# A minibinder against an antitoxin Xre/MbcA/ParS-like protein

Target sequence: MTAAILDRAEFLSPVDDQADLCVTALGRQLTAYVAGAGSVEEFESWFAGRARPDRRVAGRLSAAAEVISVFEAANRTTLAAAWLREMDPSGYVPARVLRLSEGDPTTAKALIETAIAWVQEADLS

Starting binder sequence: SLSMAERARIGMRYLREYQETGKGTAEEWEQKYREELAKHGPLTAEDERAIELFMVMLAVLMKAQ

Backbone model:
Amino acid sequence: MTAAILDRAEFLSPVDDQADLCVTALGRQLTAYVAGAGSVEEFESWFAGRARPDRRVAGRLSAAAEVISVFEAANRTTLAAAWLREMDPSGYVPARVLRLSEGDPTTAKALIETAIAWVQEADLS
Amino acid sequence: SLSMAERARIGMRYLREYQETGKGTAEEWEQKYREELAKHGPLTAEDERAIELFMVMLAVLMKAQ
Repeated sequence: MTAAILDRAEFLSPVDDQADLCVTALGRQLTAYVAGAGSVEEFESWFAGRARPDRRVAGRLSAAAEVISVFEAANRTTLAAAWLREMDPSGYVPARVLRLSEGDPTTAKALIETAIAWVQEADLS
Repeated sequence: SLSMAERARIGMRYLREYQETGKGTAEEWEQKYREELAKHGPLTAEDERAIELFMVMLAVLMKAQ
């Protein structure tokens, strides 16, 4: 659990909180993409009055929230979106890996470890 | 030698290339990545970890194909 997750003890639903965190840090469009939605409207319909999104959606958003928390801990929150897109505007490789994932812990761990390595190398140089 | 961030950037570039072509086996892409990393010296434990993370992400992309 990251410090950001611990700070949200009064949340109504973990997936709603994770979606809000992602939207705040990444914007609606990138968040919808990571979650697996075909559009922002589809993504938002999953949360507007709906009981629950797909389990895979929850896992993808949880992983994205953890990646954001890695950047936040290093005071680099604004770089999380660029990193998920990988510096080429057409290249959403980290975001695409999340979008295509089962929302599984193994994929999440790989992305999170990669983000940690990237951030730690920047801090040490 | 390469930093972990530099290793990750190379790996992400190869993942994008796979996405664009849809061709190659997991073993072929692993070898390509290993060869690129080896240009910077004998492979280290950090290289092997980077390869492991790369292969996890590649498997996700391949399974979705």

The target was an antitoxin Xre/MbcA/ParS-like toxin-binding domain-containing protein from Micromonosporaceae, possibly a single domain of it. The site lay between target Trp83 and Glu121. It combined nonpolar helical residues, including Val93, Pro94, Val97, Leu100 and Ala110, with a loop around Ser90 and charged residues such as Arg96 and Glu113.

The 65-residue binder faced this site with helices 1 and 3. Below, residues numbered up to 65 are the binder's, and higher numbers are the target's. All structures and outcomes were computed predictions for the interface, and none was measured.

## 1. p.Arg49Met

Flagging p.Arg49Met: predicted binding was about the same as that of the parent sequence, meaning the best design so far. On helix 3, Arg49 had formed a salt bridge with target Glu113 while sitting near the like-charged Lys109. Methionine made no steady contact, so losing an attraction and a repulsion together may have evened out. Arg49 was retained.

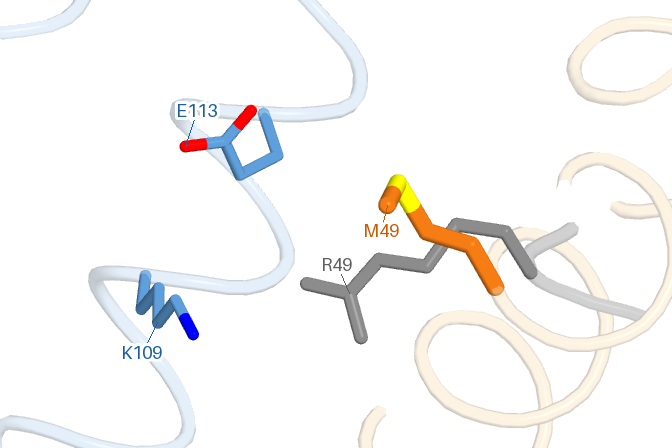
The p.Arg49Met change, with the old side chain in gray, the new one in orange, and target Lys109 and Glu113 in blue. Each close-up shows one of several predicted models, with close polar atoms joined by dashes; only those that persist from model to model count as bonds in the text.

## 2. p.Arg9Tyr and p.Val56Tyr

The short version for p.Arg9Tyr with p.Val56Tyr: far worse predicted binding. Arg9 on helix 1 had grazed target Trp118, and Val56 on helix 3 had rested against Thr106 and Ala110. The variant could not be placed reliably on the target. A bulky ring may have crowded the interface, but neither change was isolated, and both were dropped.

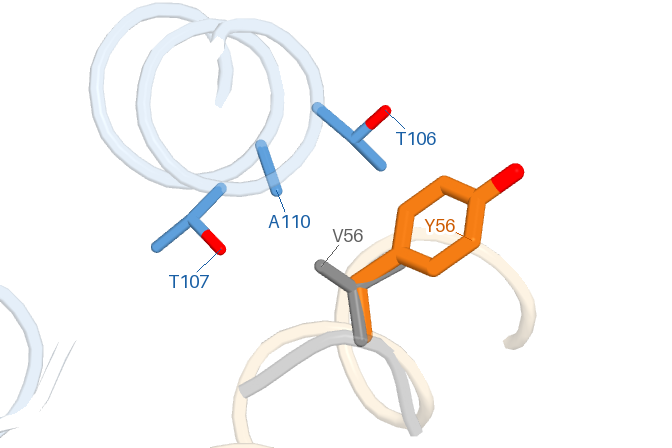
The p.Val56Tyr change beside target Thr106, Thr107 and Ala110.

## 3. p.Val56Asp

Here p.Val56Asp was examined, and modelled binding was essentially unaffected. Aspartate kept valine's contact with target Thr106 but lost Ala110. Tolerance of a charge suggested that position 56 was partly exposed to solvent. The parent sequence kept valine.

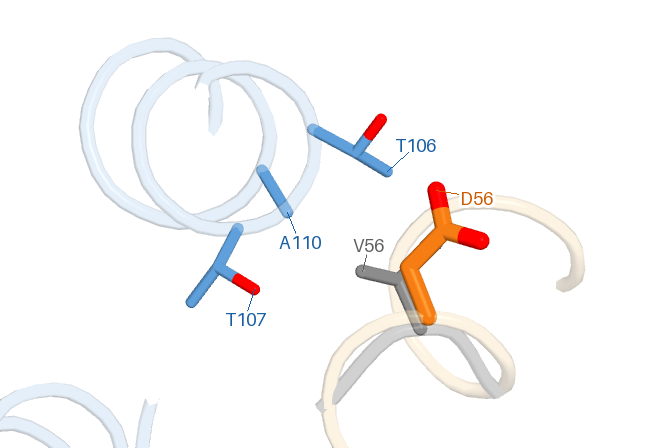
The p.Val56Asp change with target Thr106, Thr107 and Ala110.

## 4. p.Arg16His

Flagging p.Arg16His: predicted to bind far more tightly than the parent sequence. Arg16 on helix 1 had lain against target Gly91, whereas histidine settled against the neighbouring Ser90. A compact ring may have suited this loop better than a long, flexible, charged chain, although that small shift did not fully explain so large a gain. Binder Ala5 also lost contact with target Trp118. His16 was carried forward.

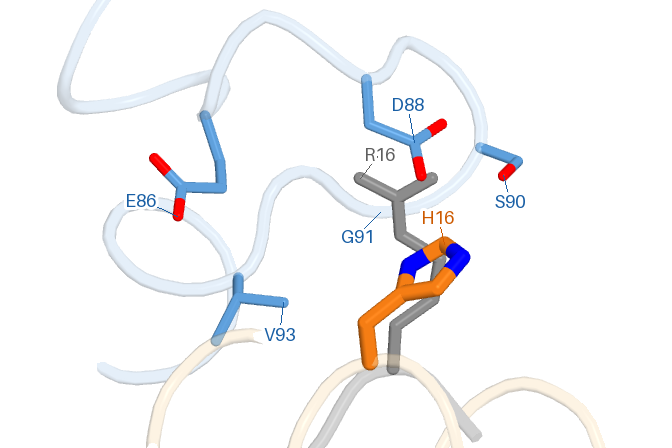
The p.Arg16His change near target Glu86, Asp88, Ser90, Gly91 and Val93.

## 5. p.Met12Phe

The short version for p.Met12Phe: no real change in expected binding. Met12 on helix 1 had touched target Glu86, Val93 and Pro94. Phenylalanine kept Val93 and Pro94, lost Glu86, and reached Trp83, Met87 and Thr114. The ring fitted this largely nonpolar patch, but broader contact alone brought no clear benefit, and Met12 stayed.

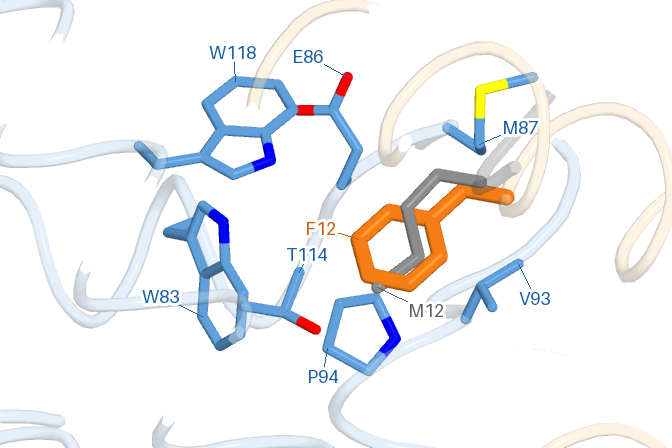
The p.Met12Phe change among target Trp83, Glu86, Met87, Val93, Pro94, Thr114 and Trp118.

## 6. p.Met4Phe

Here p.Met4Phe was examined, and predicted binding was greatly diminished. Met4, near the start of helix 1, had only brushed target Ala117, while phenylalanine packed against it. The contacts did not explain the loss, and the change was discarded.

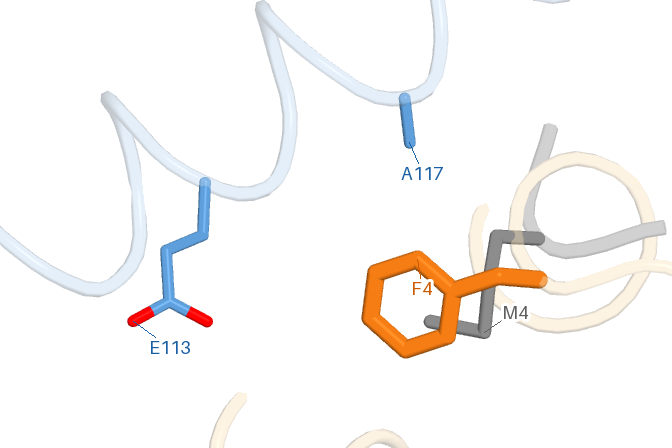
The p.Met4Phe change beside target Glu113 and Ala117.

## 7. p.Arg49Glu

Flagging p.Arg49Glu: modelled as binding far more loosely than the parent sequence. The salt bridge to target Glu113 gave way to a close pairing of negative charges, while binder His16 gained contact with target Asp88. Since methionine had been tolerated at position 49, repulsion was a likelier cause than the missing bridge. Arg49 remained.

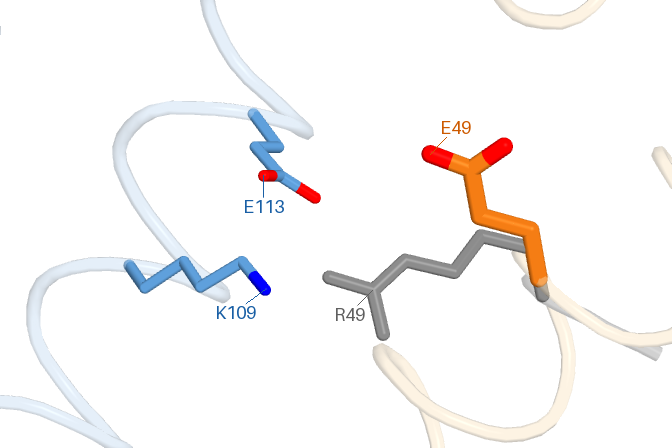
The p.Arg49Glu change with target Lys109 and Glu113.

## 8. p.Ala8Gln and p.Met57Leu

The short version for p.Ala8Gln with p.Met57Leu: worse computed binding. On helix 1, Gln8 leaned on target Thr114, which alanine had scarcely reached. On helix 3, Leu57 kept target Leu111 but exchanged Val97 for Ala110. Binder Met4 and Ala5 also gained contact with target Ala117. Branched leucine may have lacked methionine's reach, or polar glutamine may have fitted poorly. Neither change was kept.

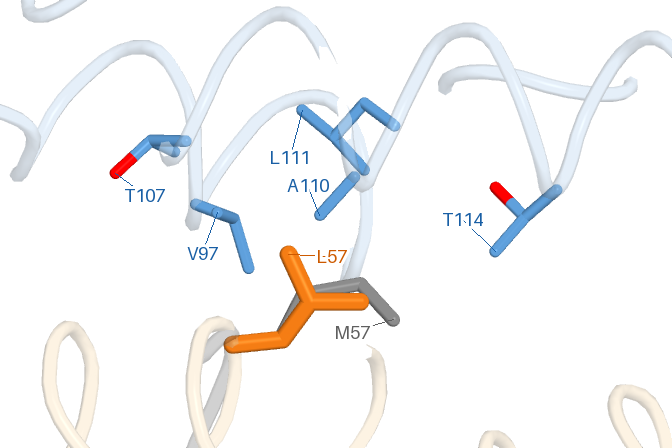
The p.Met57Leu change among target Val97, Thr107, Ala110, Leu111 and Thr114.

## 9. p.Met57Leu and p.Val60Leu

Here p.Met57Leu and p.Val60Leu were examined together, and expected binding fell sharply. Met57 had contacted target Val97 and Leu111, and Val60 had nestled among Val97, Leu100, Ser101 and Thr107. No dependable arrangement of the complex emerged. Reshaping side chains a helical turn apart may have spoiled their shared fit around Val97. The parent sequence was unchanged.

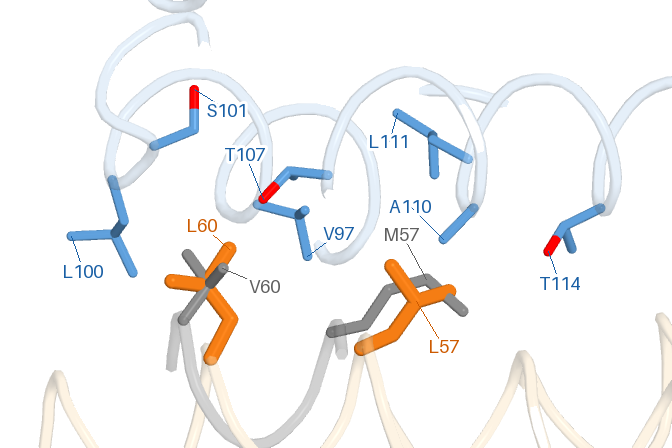
The p.Val60Leu and p.Met57Leu changes with target Val97, Leu100, Ser101, Thr107, Ala110, Leu111 and Thr114.

## 10. p.Met12Phe and p.Gln19Ile

Flagging p.Met12Phe with p.Gln19Ile: predicted to be tighter than the parent sequence. Phe12 kept methionine's contacts with target Glu86, Val93 and Pro94 and added Trp83 and Thr114. Farther along helix 1, Ile19 gave up glutamine's hydrogen bond to target Arg96 but still lay against that residue, perhaps suiting the nonpolar stretch of its side chain.

Phe12 alone had made little difference to the same parent sequence, so the gain appeared to need Ile19, either by itself or together with the ring. Both changes were carried forward.

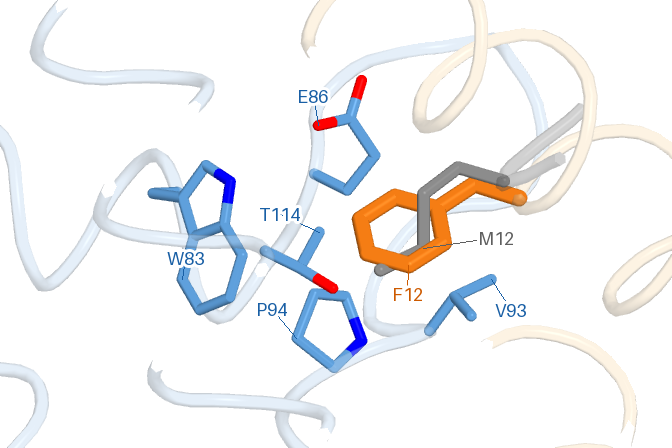
The p.Met12Phe change among target Trp83, Glu86, Val93, Pro94 and Thr114.

## 11. p.Glu6Lys

The short version for p.Glu6Lys: predicted binding stayed about level. Both side chains at this helix 1 position only skimmed target Glu121, probably too lightly for the charge reversal to matter. A hydrogen bond from binder His16 to target Ser90, present in the parent sequence, disappeared without evident cost. Glu6 was retained.

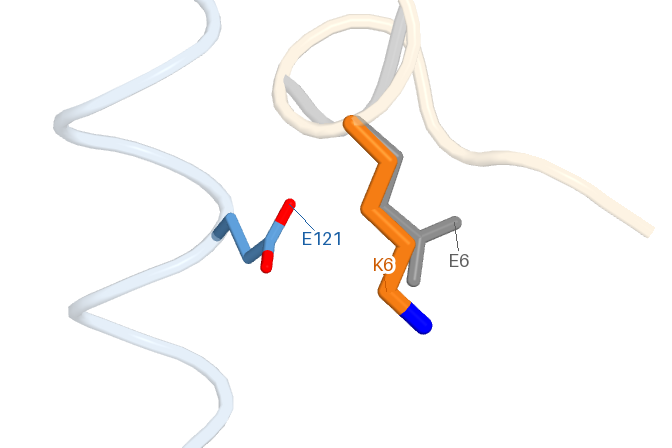
The p.Glu6Lys change near target Glu121.

## 12. p.His16Lys and p.Val56Pro

Here p.His16Lys and p.Val56Pro were examined, and modelled binding was diminished. Lys16 still touched target Ser90 but lacked histidine's hydrogen bond, and Pro56 kept Thr106 while losing Ala110. Aspartate had lost the same Ala110 contact harmlessly, so proline's tendency to distort helices, or removal of the histidine ring, seemed more plausible causes. Both changes were dropped.

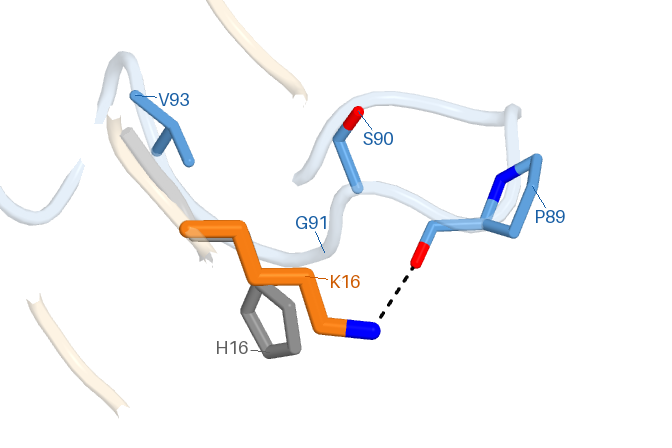
The p.His16Lys change beside target Pro89, Ser90, Gly91 and Val93.

## 13. p.Phe12Val

Flagging p.Phe12Val: expected to bind much more loosely than the parent sequence. Valine touched target Met87 and Val93 but lost Trp83, Glu86, Pro94 and Thr114. A new hydrogen bond from binder His16 to the backbone of target Ser90 did not compensate. Valine was probably too short for a patch that both methionine and phenylalanine could span. Phe12 stayed.

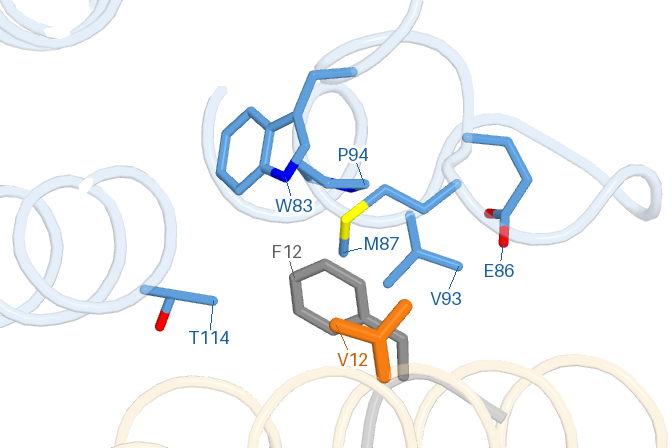
The p.Phe12Val change among target Trp83, Glu86, Met87, Val93, Pro94 and Thr114.

## 14. p.Met4Leu and p.His16Arg

The short version for p.Met4Leu with p.His16Arg: weaker predicted binding. Leu4 made fuller contact with target Ala117 than methionine had. Arg16 lost the hydrogen bond to target Ser90 and only grazed Pro89, Ser90, Gly91 and Val93, while binder Phe12 lost Glu86. The result agreed with the earlier preference for histidine, though Leu4 could also have contributed. Neither change was adopted.

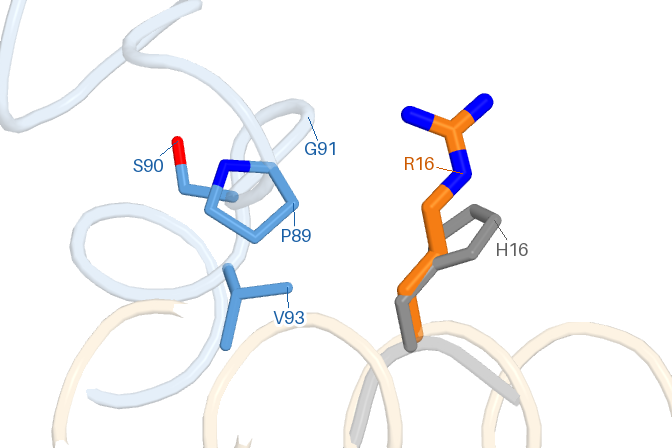
The p.His16Arg change near target Pro89, Ser90, Gly91 and Val93.

## 15. p.Arg13Gln and p.Val60Met

Here p.Arg13Gln and p.Val60Met were examined, and computed binding dropped steeply. Position 13 on helix 1 made no lasting target contact before or after. Met60 touched the same target residues as valine, but binder Leu61 lost Val97, and the contacts of Phe12 and His16 were rearranged. The longer side chain may have shifted the whole binder, although an indirect effect of Gln13 was not excluded. Both were discarded.

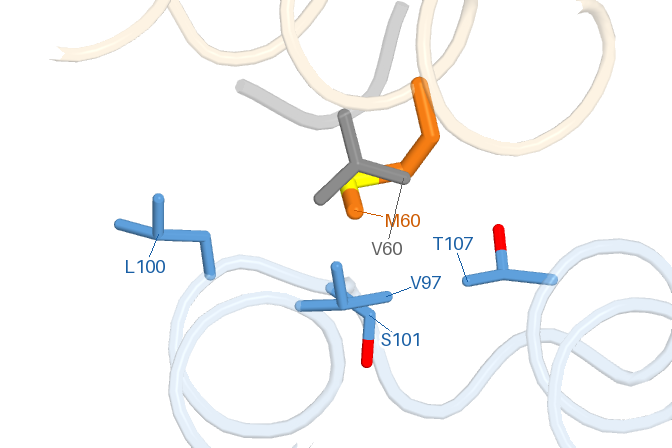
The p.Val60Met change among target Val97, Leu100, Ser101 and Thr107.

## 16. p.Leu53Asn

Flagging p.Leu53Asn: predicted to be far looser than the parent sequence. Leu53 on helix 3 had rested against target Ala110 and Glu113. Asparagine kept Ala110 and replaced the packing on Glu113 with a hydrogen bond. That bond probably could not repay the lost nonpolar contact and the cost of taking an amide out of water. Leu53 was retained.

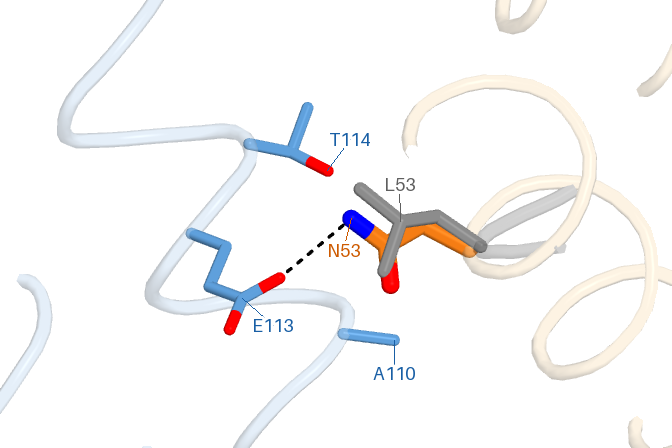
The p.Leu53Asn change with target Ala110, Glu113 and Thr114.

## 17. p.Ala5Ile and p.Leu15Tyr

The short version for p.Ala5Ile with p.Leu15Tyr: much worse modelled binding. Ile5 added target Trp118 and Ala122 to alanine's contact with Glu121, and Tyr15 sat against Val93 as leucine had. Binder Phe12 lost target Thr114. Extra bulk may have altered how helix 1 sat, but the effects of the two changes could not be separated. Neither was kept.

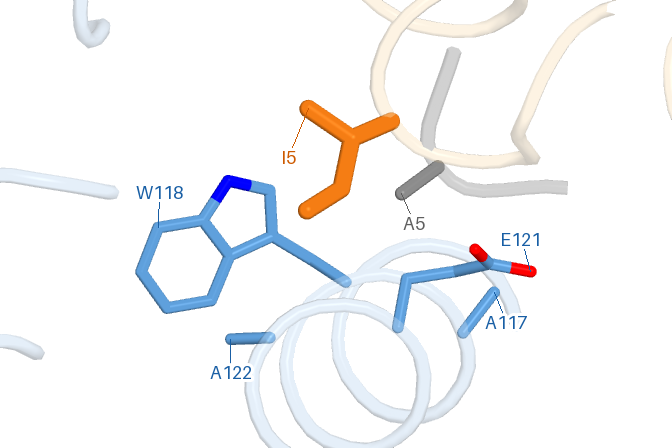
The p.Ala5Ile change beside target Ala117, Trp118, Glu121 and Ala122.

## 18. p.His16Arg and p.Ile19Ala

Here p.His16Arg and p.Ile19Ala were examined, and predicted binding was strongly reduced. Arg16 lay against target Ser90 and Val93 without histidine's hydrogen bond. Ala19 still touched target Arg96, presumably covering less of it than isoleucine had. Either change could have contributed, and the parent sequence stood.

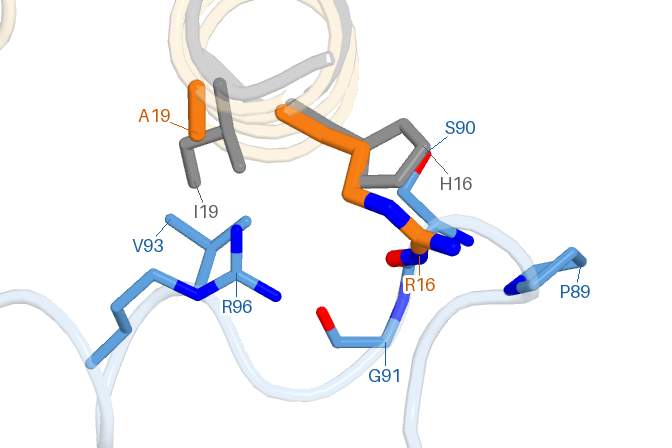
The p.His16Arg and p.Ile19Ala changes with target Pro89, Ser90, Gly91, Val93 and Arg96.

## 19. p.Lys63Arg

Flagging p.Lys63Arg: computed binding was practically indistinguishable from that of the parent sequence. Near the end of helix 3, both residues formed a salt bridge with target Glu102, suggesting that either positive side chain served. Lys63 stayed.

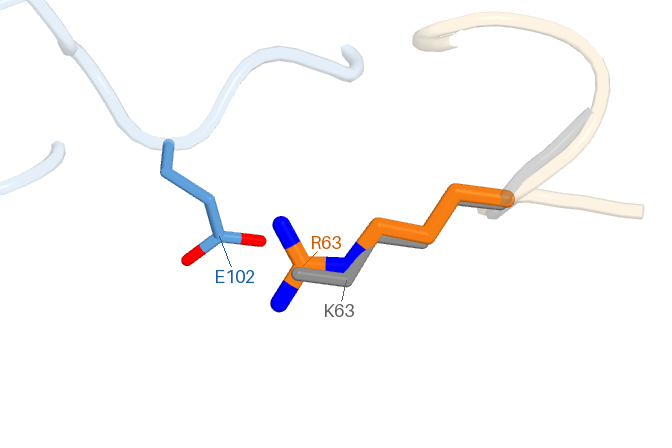
The p.Lys63Arg change beside target Glu102.

## The final design

Variant 10 was the best design overall. It carried p.Met12Phe, p.Arg16His and p.Gln19Ile, had a confidently modelled interface, and was predicted to bind far better than the starting binder.

Final binder sequence: SLSMAERARIGFRYLHEYIETGKGTAEEWEQKYREELAKHGPLTAEDERAIELFMVMLAVLMKAQ

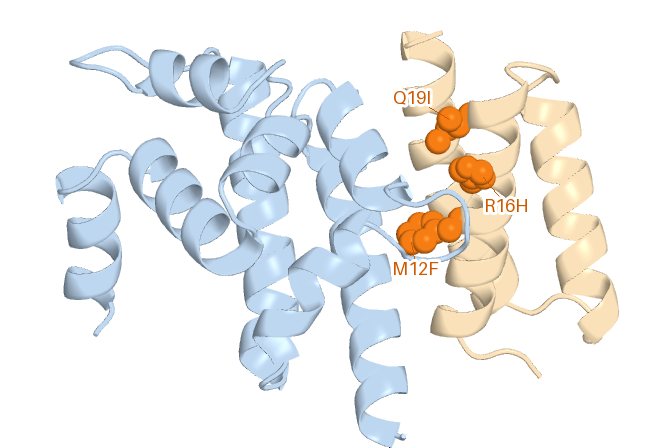
The whole final complex, with the target in pale blue, the binder in pale orange, and the side chains that differ from the start as orange spheres.

## What the target wanted from a binder

On helix 1, the predictions favored a large nonpolar residue at position 12 against target Val93 and Pro94, histidine at 16 beside the Ser90 loop, and isoleucine at 19 against Arg96, at least alongside Phe12. His16 was the only change that improved the design on its own.

On helix 3, they favored keeping nonpolar Leu53 against target Ala110 and Glu113. Met57 and Val60 around target Val97 also appeared worth keeping, although that evidence came only from paired changes. There was more freedom elsewhere: lysine at 6, methionine at 49, aspartate at 56 and arginine at 63 were each tolerated.

The predictions disfavored a short side chain such as valine at 12, a negative charge at 49 near target Glu113, polar asparagine at 53 and phenylalanine at 4. Paired changes that enlarged Val60, put tyrosine or proline at 56, or added bulk at 5 and 15 also fared poorly. An added contact or hydrogen bond was not by itself a dependable sign of better predicted binding.